# Reading a nanobody interface on a DUF2171 domain, one substitution at a time

The target is a DUF2171 domain-containing protein from Sphingomonadaceae. The binder is a nanobody, a single antibody domain that meets its target mainly through three loops, CDR1, CDR2 and CDR3. Everything said here about structure or binding is a computed prediction, and none of it has been measured. Residues are numbered sequentially along each chain as shown, not by an antibody scheme.

Target sequence: MSDDGQTSWPTESGFVRKGMTVIDAEGAVLGVVDRVDGQEVLLAEAGHPFITVSEIDGIDGERILLAPRGDATFGLGAEP

Starting nanobody: QVQLQESGGGLVQAGGSLRLSCAVSGSIFSIVITDWYRQAPGKQRELVASLNSFGYTNYADSVKGRFTITRDNAKNTVYLQMNSLKPEDTAVYYCHADIPLRSNPGRVHQYWGQGTQVTVSS

The two are predicted to dock like this:
């Protein structure tokens, strides 16, 4: 059973909880956490989207903030 | 222009109650996440309570059972009900929110209020 009633999962980026809002580095709301399965954070959206734990930049309150994507490392203001 | 304005702070005796309000104004699409933070002198700012648009909440352990975050969507106002106040609750309380504007409803921006002082005397 992939969901043993668990609503909080420890990850290397912190505790992820069911219902947290996932927001990418550009401010887009991607969805809410349904569960964590290994390194995948599954979202409660149609099509069963997910993000990976390695994409998490931070967890704060009821939000998960994702790291910047793409070539942002080649310019002034790039994040690590 | 989105603005967050806190009110309801003040001086209160230990064991008392206060209700903080955070009025959100401006041309907004919705409020996605709202939080209360506090900062006491000489300490780092800490999360007190968080509420998202799906009704999920999170509270700092030090305030669980005493503080309640709520939201009135019709008034675009967020509340923090603070009961059984203790001197260690003394701090400046800040409202914070993730809000998409009507001009770009798919992208949130973060906004902070200016803070309201809560002082709990023994």
């Amino acid at each position: 059973m992939s969901d043993d009633g668990q609503t909080s999962w420890p990850t290397e980026s912190g505790f992820v909880r069911k219902g947290m809002t996932v927001i990418d580095a550009e401010g887009a709301v991607l969805g809410v956490v349904d569960r964590v399965d290994g390194q995948e954070v599954l979202l409660a959206e149609a099509g069963h989207p997910f993000i990976t734990v390695s994409e998490i930049d931070g967890i704060d309150g009821e939000r998960i903030l994702l790291a910047p994507r793409g070539d942002a490392t080649f310019g002034l203001g790039a994040e690590p | 222009q989105v603005q967050l304005q806190e009110s309801g702070g003040g001086l209160v005796q230990a064991g008392g109650s206060l209700r903080l309000s955070c009025a959100v104004s401006g041309s907004i699409f919705s409020i996605v996440i709202t939080d209360w933070y506090r900062q006491a002198p000489g300490k780092q700012r800490e999360l007190v309570a968080s509420l998202n648009s799906f009704g999920y909440t999170n509270y700092a352990d030090s305030v669980k059972g005493r503080f309640t975050i709520t939201r009135d969507n019709a008034k675009n106002t967020v509340y923090l009900q603070m009961n059984s106040l203790k001197p260690e609750d003394t701090a400046v309380y800040y409202c914070h929110a993730d809000i998409p504007l009507r001009s770009n409803p798919g992208r949130v921006h973060q906004y902070w209020g200016q803070g309201t002082q809560v002082t709990v005397s023994s």

In the starting model, all three loops touch the target. Two acids, D35 in CDR1 and D98 in CDR3, form salt bridges with target R63, and I33 packs against target T21 and R63. Y37, in the framework, hydrogen-bonds to target D60. CDR2 covers a broad stretch: S50 sits on target G61 and E62, N52 hydrogen-bonds to target T21 and to the backbone of G19, F54 packs on target V32, Y56 on K18 and G19, and N58 on R17 and E62. At the far end of CDR3, R107 reaches the backbone of target E26, while V108 packs on I23 and G27 and pairs backbone to backbone with G27. The site is therefore mixed, with charged residues (R17, K18, E26, E62, R63) around a smaller nonpolar patch that includes V32.

Each round below changes one or two residues of the working design, meaning the best design so far. A change is carried forward only if the result is predicted to bind better.

1. The first round makes two substitutions, D to L at position 35 and S to L at position 50. D35 holds target R63 through a salt bridge, and S50 packs on target G61 and E62 while its side chain hydrogen-bonds to the backbone of E62. Together the changes are computed to be unfavorable, and the working design stays as it was. The model gives no trustworthy placement for either leucine, so new contacts can't be read. A likely reason is that leucine has neither the charge to answer R63 nor a polar group to replace the serine's hydrogen bond.

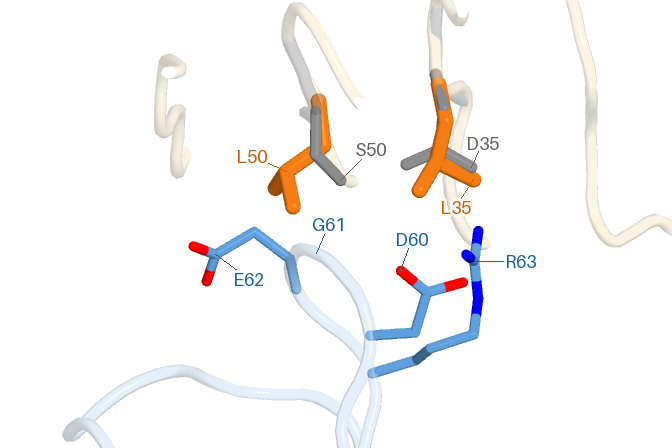
D to L at position 35 and S to L at position 50, near target D60, G61, E62 and R63; old side chains are gray, new ones orange and target residues blue. These views use one predicted model apiece and draw its polar contacts as dashes; the discussion ignores those that don't recur across predictions.

2. Both acids facing target R63 change in this round: D to N at position 35 and D to N at position 98. Each aspartate forms a salt bridge with that arginine. Asparagine is nearly the same size and still polar, but carries no charge. The pair is computed to be unfavorable and is not kept. The interface around both asparagines is too uncertain to interpret, though the lost negative charge opposite R63 is the plausible cause.

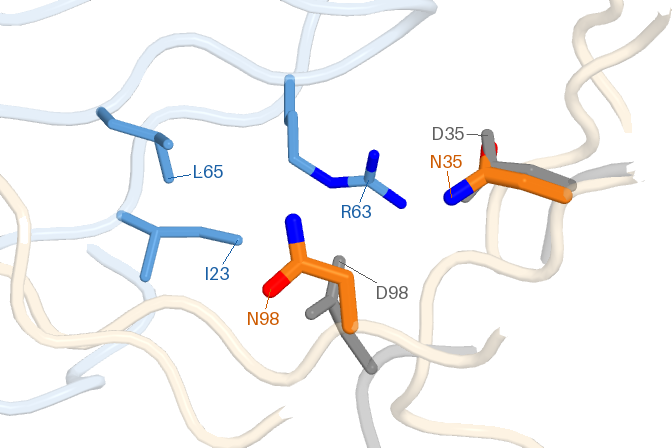
D to N at positions 35 and 98, with target I23, R63 and L65.

3. Next come Y to R at position 56, in CDR2, and D to Y at position 98, in CDR3. Y56 packs on target K18 and G19, and D98 is one of the two salt-bridge partners of target R63. This combination, too, is computed to be unfavorable, and the working design is unchanged. Neither new side chain is placed reliably. Charge offers a reason for both sites: an arginine would sit near the positive K18, and a tyrosine cannot neutralize R63. The round can't say which matters more.

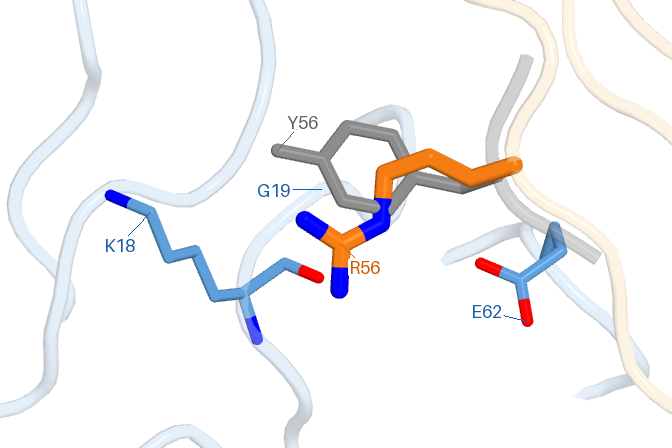
Y to R at position 56, beside target K18, G19 and E62.

4. A single substitution follows, S to R at position 30 in CDR1. S30 has no lasting contact with the target, so this adds a long, positively charged side chain at the margin of the interface. By itself, on this version of the design, it is computed to be unfavorable and is dropped. The model does not settle on a dependable arrangement, and the contacts don't explain the result.

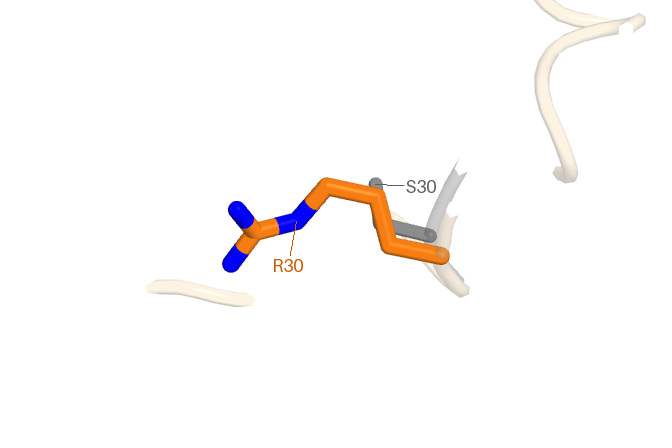
S to R at position 30, where no target residue is close enough to be drawn.

5. The R63 pair changes again, this time with D to Y at position 35 and D to N at position 98. Both aspartates bridge to target R63 in the working design. Losing the two together is computed to be unfavorable, and they are restored. No reliable contacts emerge for Y35 or N98. Tyrosine brings aromatic surface and a polar hydroxyl, but no negative charge, which again fits a need for acid opposite R63.

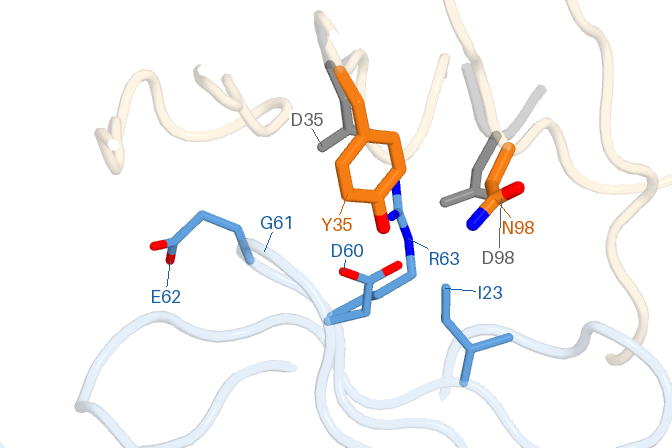
D to Y at position 35 and D to N at position 98, around target I23, D60, G61, E62 and R63.

6. Two CDR3 positions change here: D to I at position 98 and G to H at position 106. D98 forms its salt bridge with target R63, while G106 only brushes past target G27, A28 and V29. The outcome is computed to be unfavorable, so both original residues remain. The new side chains have no dependable placement. Isoleucine gives up the charge facing R63, and histidine adds bulk where glycine had none; either could contribute.

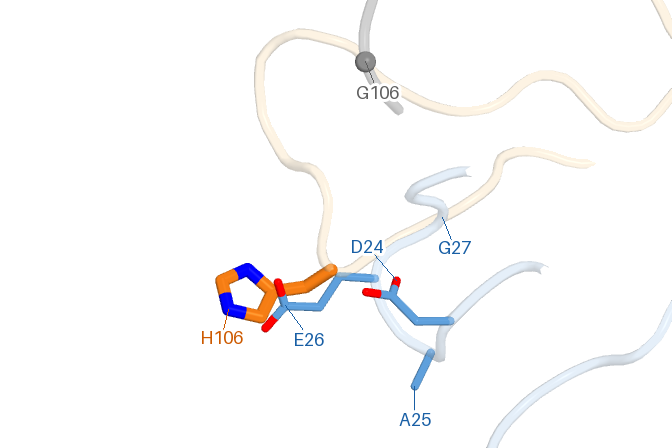
G to H at position 106, near target D24, A25, E26 and G27.

7. In CDR2, S becomes T at position 50 and N becomes R at position 58. S50 packs on target G61 and E62 and hydrogen-bonds to the backbone of E62; N58 packs on target R17 and E62. The prediction is unfavorable for the pair, and neither is carried forward. The resulting contacts are unclear. Threonine keeps the hydroxyl and adds only a methyl group, so the more obvious suspect is the new arginine, whose charge matches that of nearby R17, but the two effects are not separated.

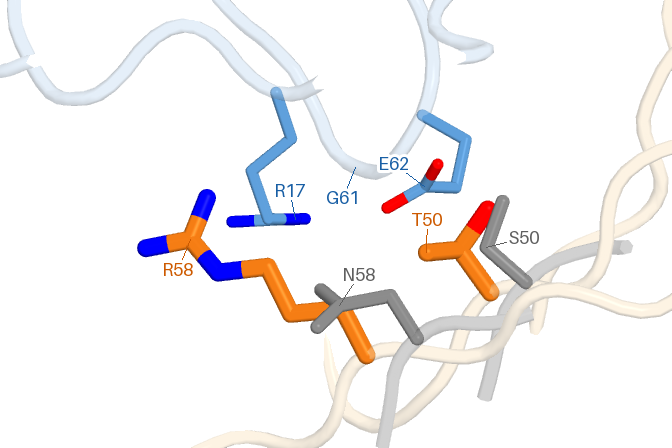
S to T at position 50 and N to R at position 58, with target R17, G61 and E62.

8. This round pairs S to N at position 50 with G to Y at position 106. The serine has its packing and hydrogen bond at target G61 and E62, and the glycine lies lightly against target G27, A28 and V29. Computation again finds the result unfavorable, and the working design stands. Neither replacement can be placed with confidence. Both are larger than what they replace, so crowding is a reasonable guess at either site.

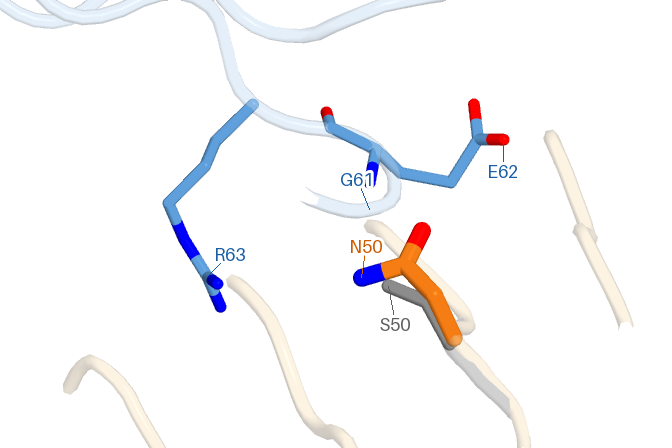
S to N at position 50, near target G61, E62 and R63.

9. Two CDR2 residues turn to isoleucine: Y to I at position 56 and N to I at position 58. Y56 packs on target K18 and G19, and N58 on target R17 and E62. The double change is computed to be unfavorable and is not adopted. The modelled contacts are not firm enough to describe. Isoleucine is nonpolar and not aromatic, which seems a poor match for a surface lined with R17, K18 and E62.

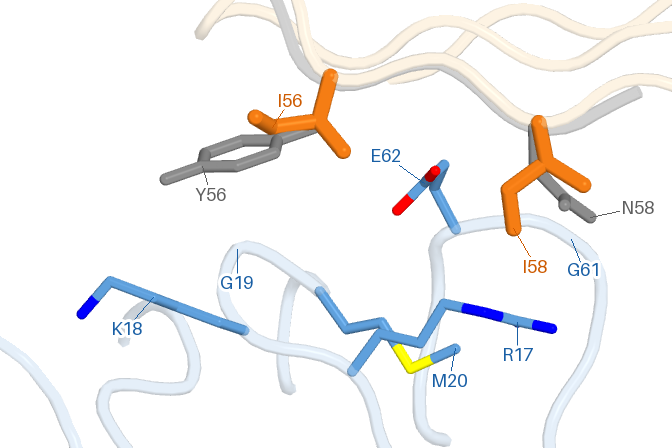
Y to I at position 56 and N to I at position 58, around target R17, K18, G19, M20, G61 and E62.

10. One residue changes, F to W at position 54 in CDR2. F54 packs on target V32. The substitution is computed to be favorable, and W54 joins the working design. The tryptophan now packs on target T21 and V29 as well as V32. Elsewhere, H96 gains a hydrogen bond to target R63, while S50 loses its bond to the backbone of E62. As this is a lone change, the gain belongs to it, probably because the larger aromatic side chain covers more of the nonpolar patch.

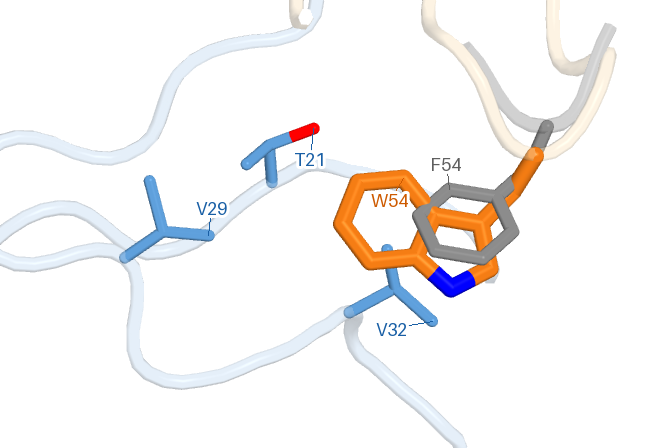
F to W at position 54, against target T21, V29 and V32.

11. Starting from that design, position 54 goes from W to F and position 56 from Y to R. W54 packs on target T21, V29 and V32, and Y56 on K18 and G19. The combination is computed to be strongly unfavorable, and both residues are put back. No dependable contacts can be given for F54 or R56. Less aromatic surface at 54 and a positive charge near K18 may both contribute.

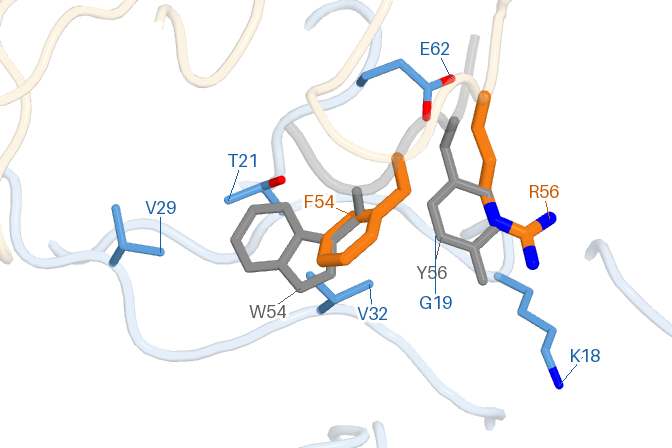
W to F at position 54 and Y to R at position 56, with target K18, G19, T21, V29, V32 and E62.

12. W to Y at position 54 is joined by N to Q at position 58. W54 covers target T21, V29 and V32; N58 packs on target R17 and E62 and hydrogen-bonds to R17. The pair is computed to be unfavorable, so W54 and N58 stay. Here the contacts are readable. Y54 reaches only V32, whereas Q58 keeps its predecessor's contacts and adds a hydrogen bond from its own backbone to E62, and S50 recovers its bond to the E62 backbone. Those polar gains apparently don't make up for the smaller nonpolar contact at 54.

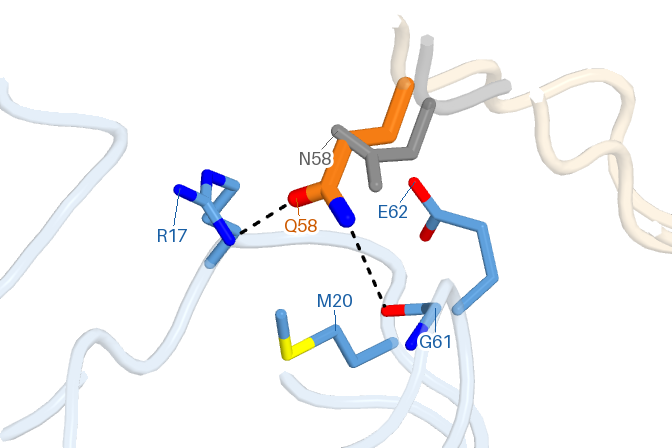
N to Q at position 58, near target R17, M20, G61 and E62.

13. W to Y at position 54 returns, now with D to E at position 98. W54 has its contacts with target T21, V29 and V32, and D98 its salt bridge with R63. This round is computed to be strongly unfavorable and leaves the working design alone. Neither new residue has a trustworthy placement. Glutamate keeps the negative charge but is longer, so charge alone may not be enough at 98, although the loss of W54 clouds that reading.

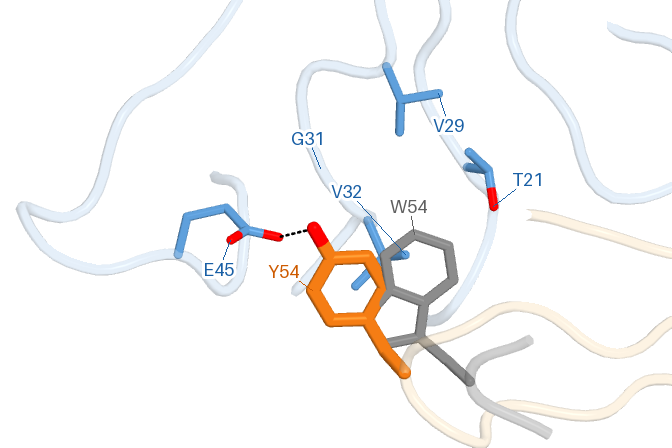
W to Y at position 54, with target T21, V29, G31, V32 and E45.

14. The next pair is N to Y at position 58 and P to L at position 100. N58 packs on target R17 and E62 and hydrogen-bonds to R17, while P100, in CDR3, has no steady contact with the target. Together they are computed to be favorable, and both are carried forward. Y58 still packs on R17 and E62 but lacks the hydrogen bond, L100 also stays clear of the target, and W54 no longer packs on T21. A larger aromatic surface at 58 may be what helps, though a contribution from L100 can't be ruled out.

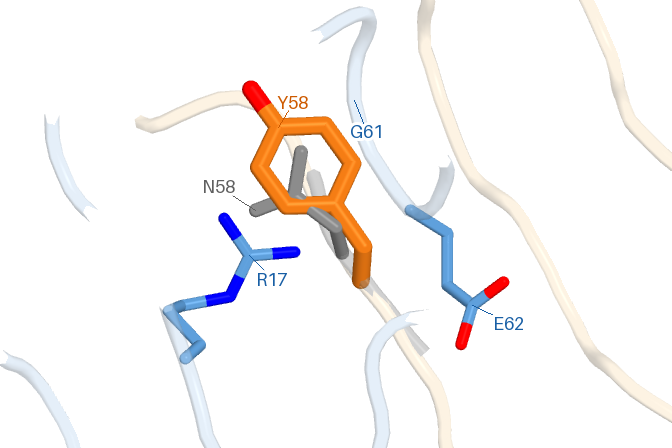
N to Y at position 58, beside target R17, G61 and E62.

15. D to T at position 35 is combined with Y to M at position 58. D35 bridges to target R63, and Y58 packs on target R17 and E62. The result is computed to be strongly unfavorable, and the working design keeps both residues. The whole binder is now modelled in a different position: M58 lies on target G47, H48, P49 and F50, and T35 makes only passing contact with target R69. Without the acid at 35, one anchor to R63 is gone, which may help explain the shift.

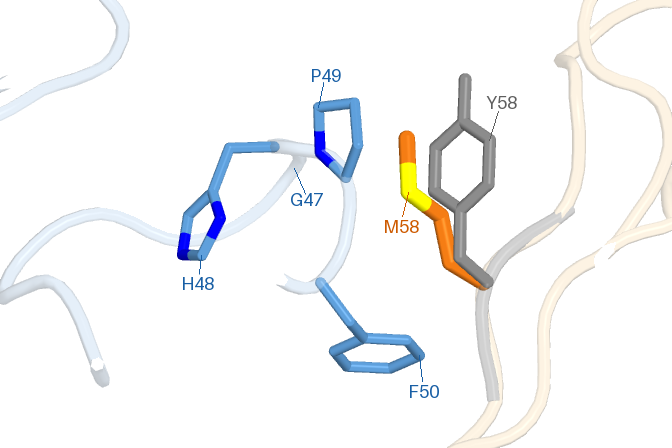
Y to M at position 58, near target G47, H48, P49 and F50, with the earlier binder laid onto the new pose.

16. Two CDR1 residues change: S to R at position 30 and I to N at position 33. S30 has no steady target contact, and I33 packs on target T21 and R63. The pair is computed to be favorable, and both enter the working design. N33 hydrogen-bonds to T21, while R30 still finds no lasting partner. In exchange, N52 loses its hydrogen bond to T21 and R107 no longer packs on G27. Since S to R at 30 was unfavorable alone in an earlier background, the polar N33 is the likelier source of the gain, but that is not proven.

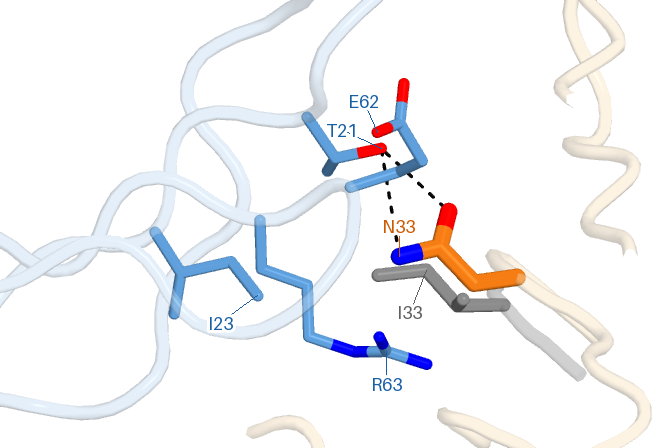
I to N at position 33, with target T21, I23, E62 and R63.

17. The last round changes neighbors in CDR3, G to R at position 106 and R to S at position 107. G106 lightly touches target E26, G27 and A28; R107 packs on E26 and hydrogen-bonds to its backbone. The double change is computed to be strongly unfavorable and is discarded. The model offers no reliable contacts for either residue. Serine is shorter and lacks the positive charge that suits acidic E26, and the arginine next door evidently doesn't compensate.

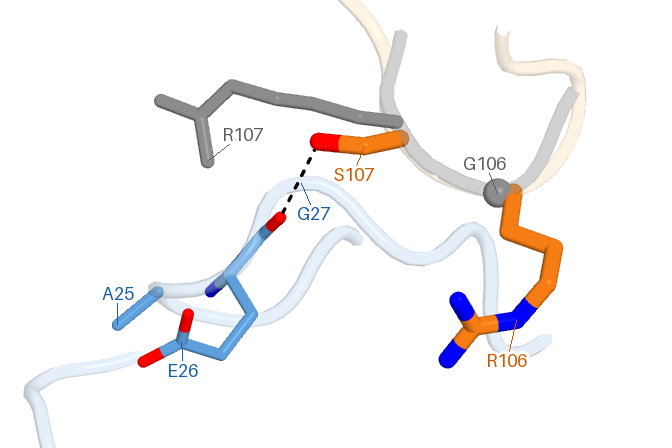
G to R at position 106 and R to S at position 107, near target A25, E26 and G27.

The best design overall is therefore the one left by round 16. It differs from the start by R30, N33, W54, Y58 and L100, and is computed to be strongly favorable by comparison, with moderate confidence in its modelled interface.

Final nanobody: QVQLQESGGGLVQAGGSLRLSCAVSGSIFRIVNTDWYRQAPGKQRELVASLNSWGYTYYADSVKGRFTITRDNAKNTVYLQMNSLKPEDTAVYYCHADILLRSNPGRVHQYWGQGTQVTVSS

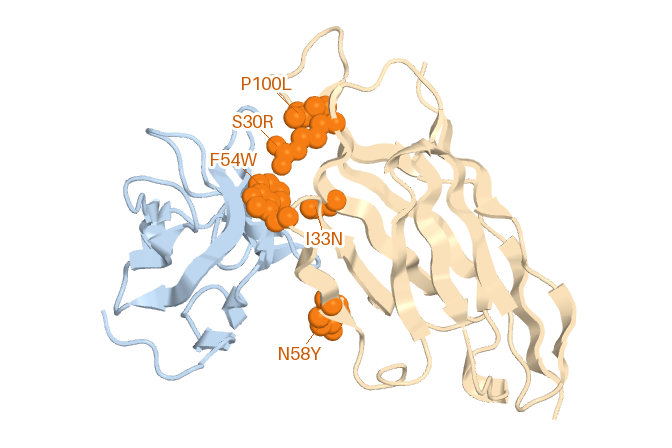
The whole final complex, with the target in pale blue, the binder in pale orange and the side chains that differ from the start as orange spheres.

What does this target want from a binder? The predictions favor acids at 35 and 98, both facing target R63. Every replacement tried there scored poorly, including neutral asparagine and, at 98, the longer glutamate, though always alongside another change. They also favor a tryptophan at 54 over target T21, V29, G31 and V32. This is the best-isolated lesson, since the step from F to W was made alone, and both rounds returning to tyrosine and the one returning to phenylalanine lost ground.

Around that core, the favored side chains are more specific. Position 58 does best with tyrosine against target R17 and E62, while arginine, isoleucine, glutamine and methionine all appeared in losing pairs. Tyrosine at 56 suits K18 and G19 better than arginine or isoleucine appear to. A small serine at 50 is preferred near G61 and E62, and a polar asparagine at 33 probably helps by bonding to T21. At the end of CDR3, the predictions favor keeping glycine at 106 and arginine at 107 beside E26.

What to avoid follows from the same pattern: losing negative charge opposite R63, placing positive charge near R17 or K18, shrinking the aromatic surface at 54, and adding bulk at 50 or 106. Most of these warnings come from paired substitutions, so they are best held as computed tendencies. The parts played by R30 and L100, neither of which steadily touches the target, remain open.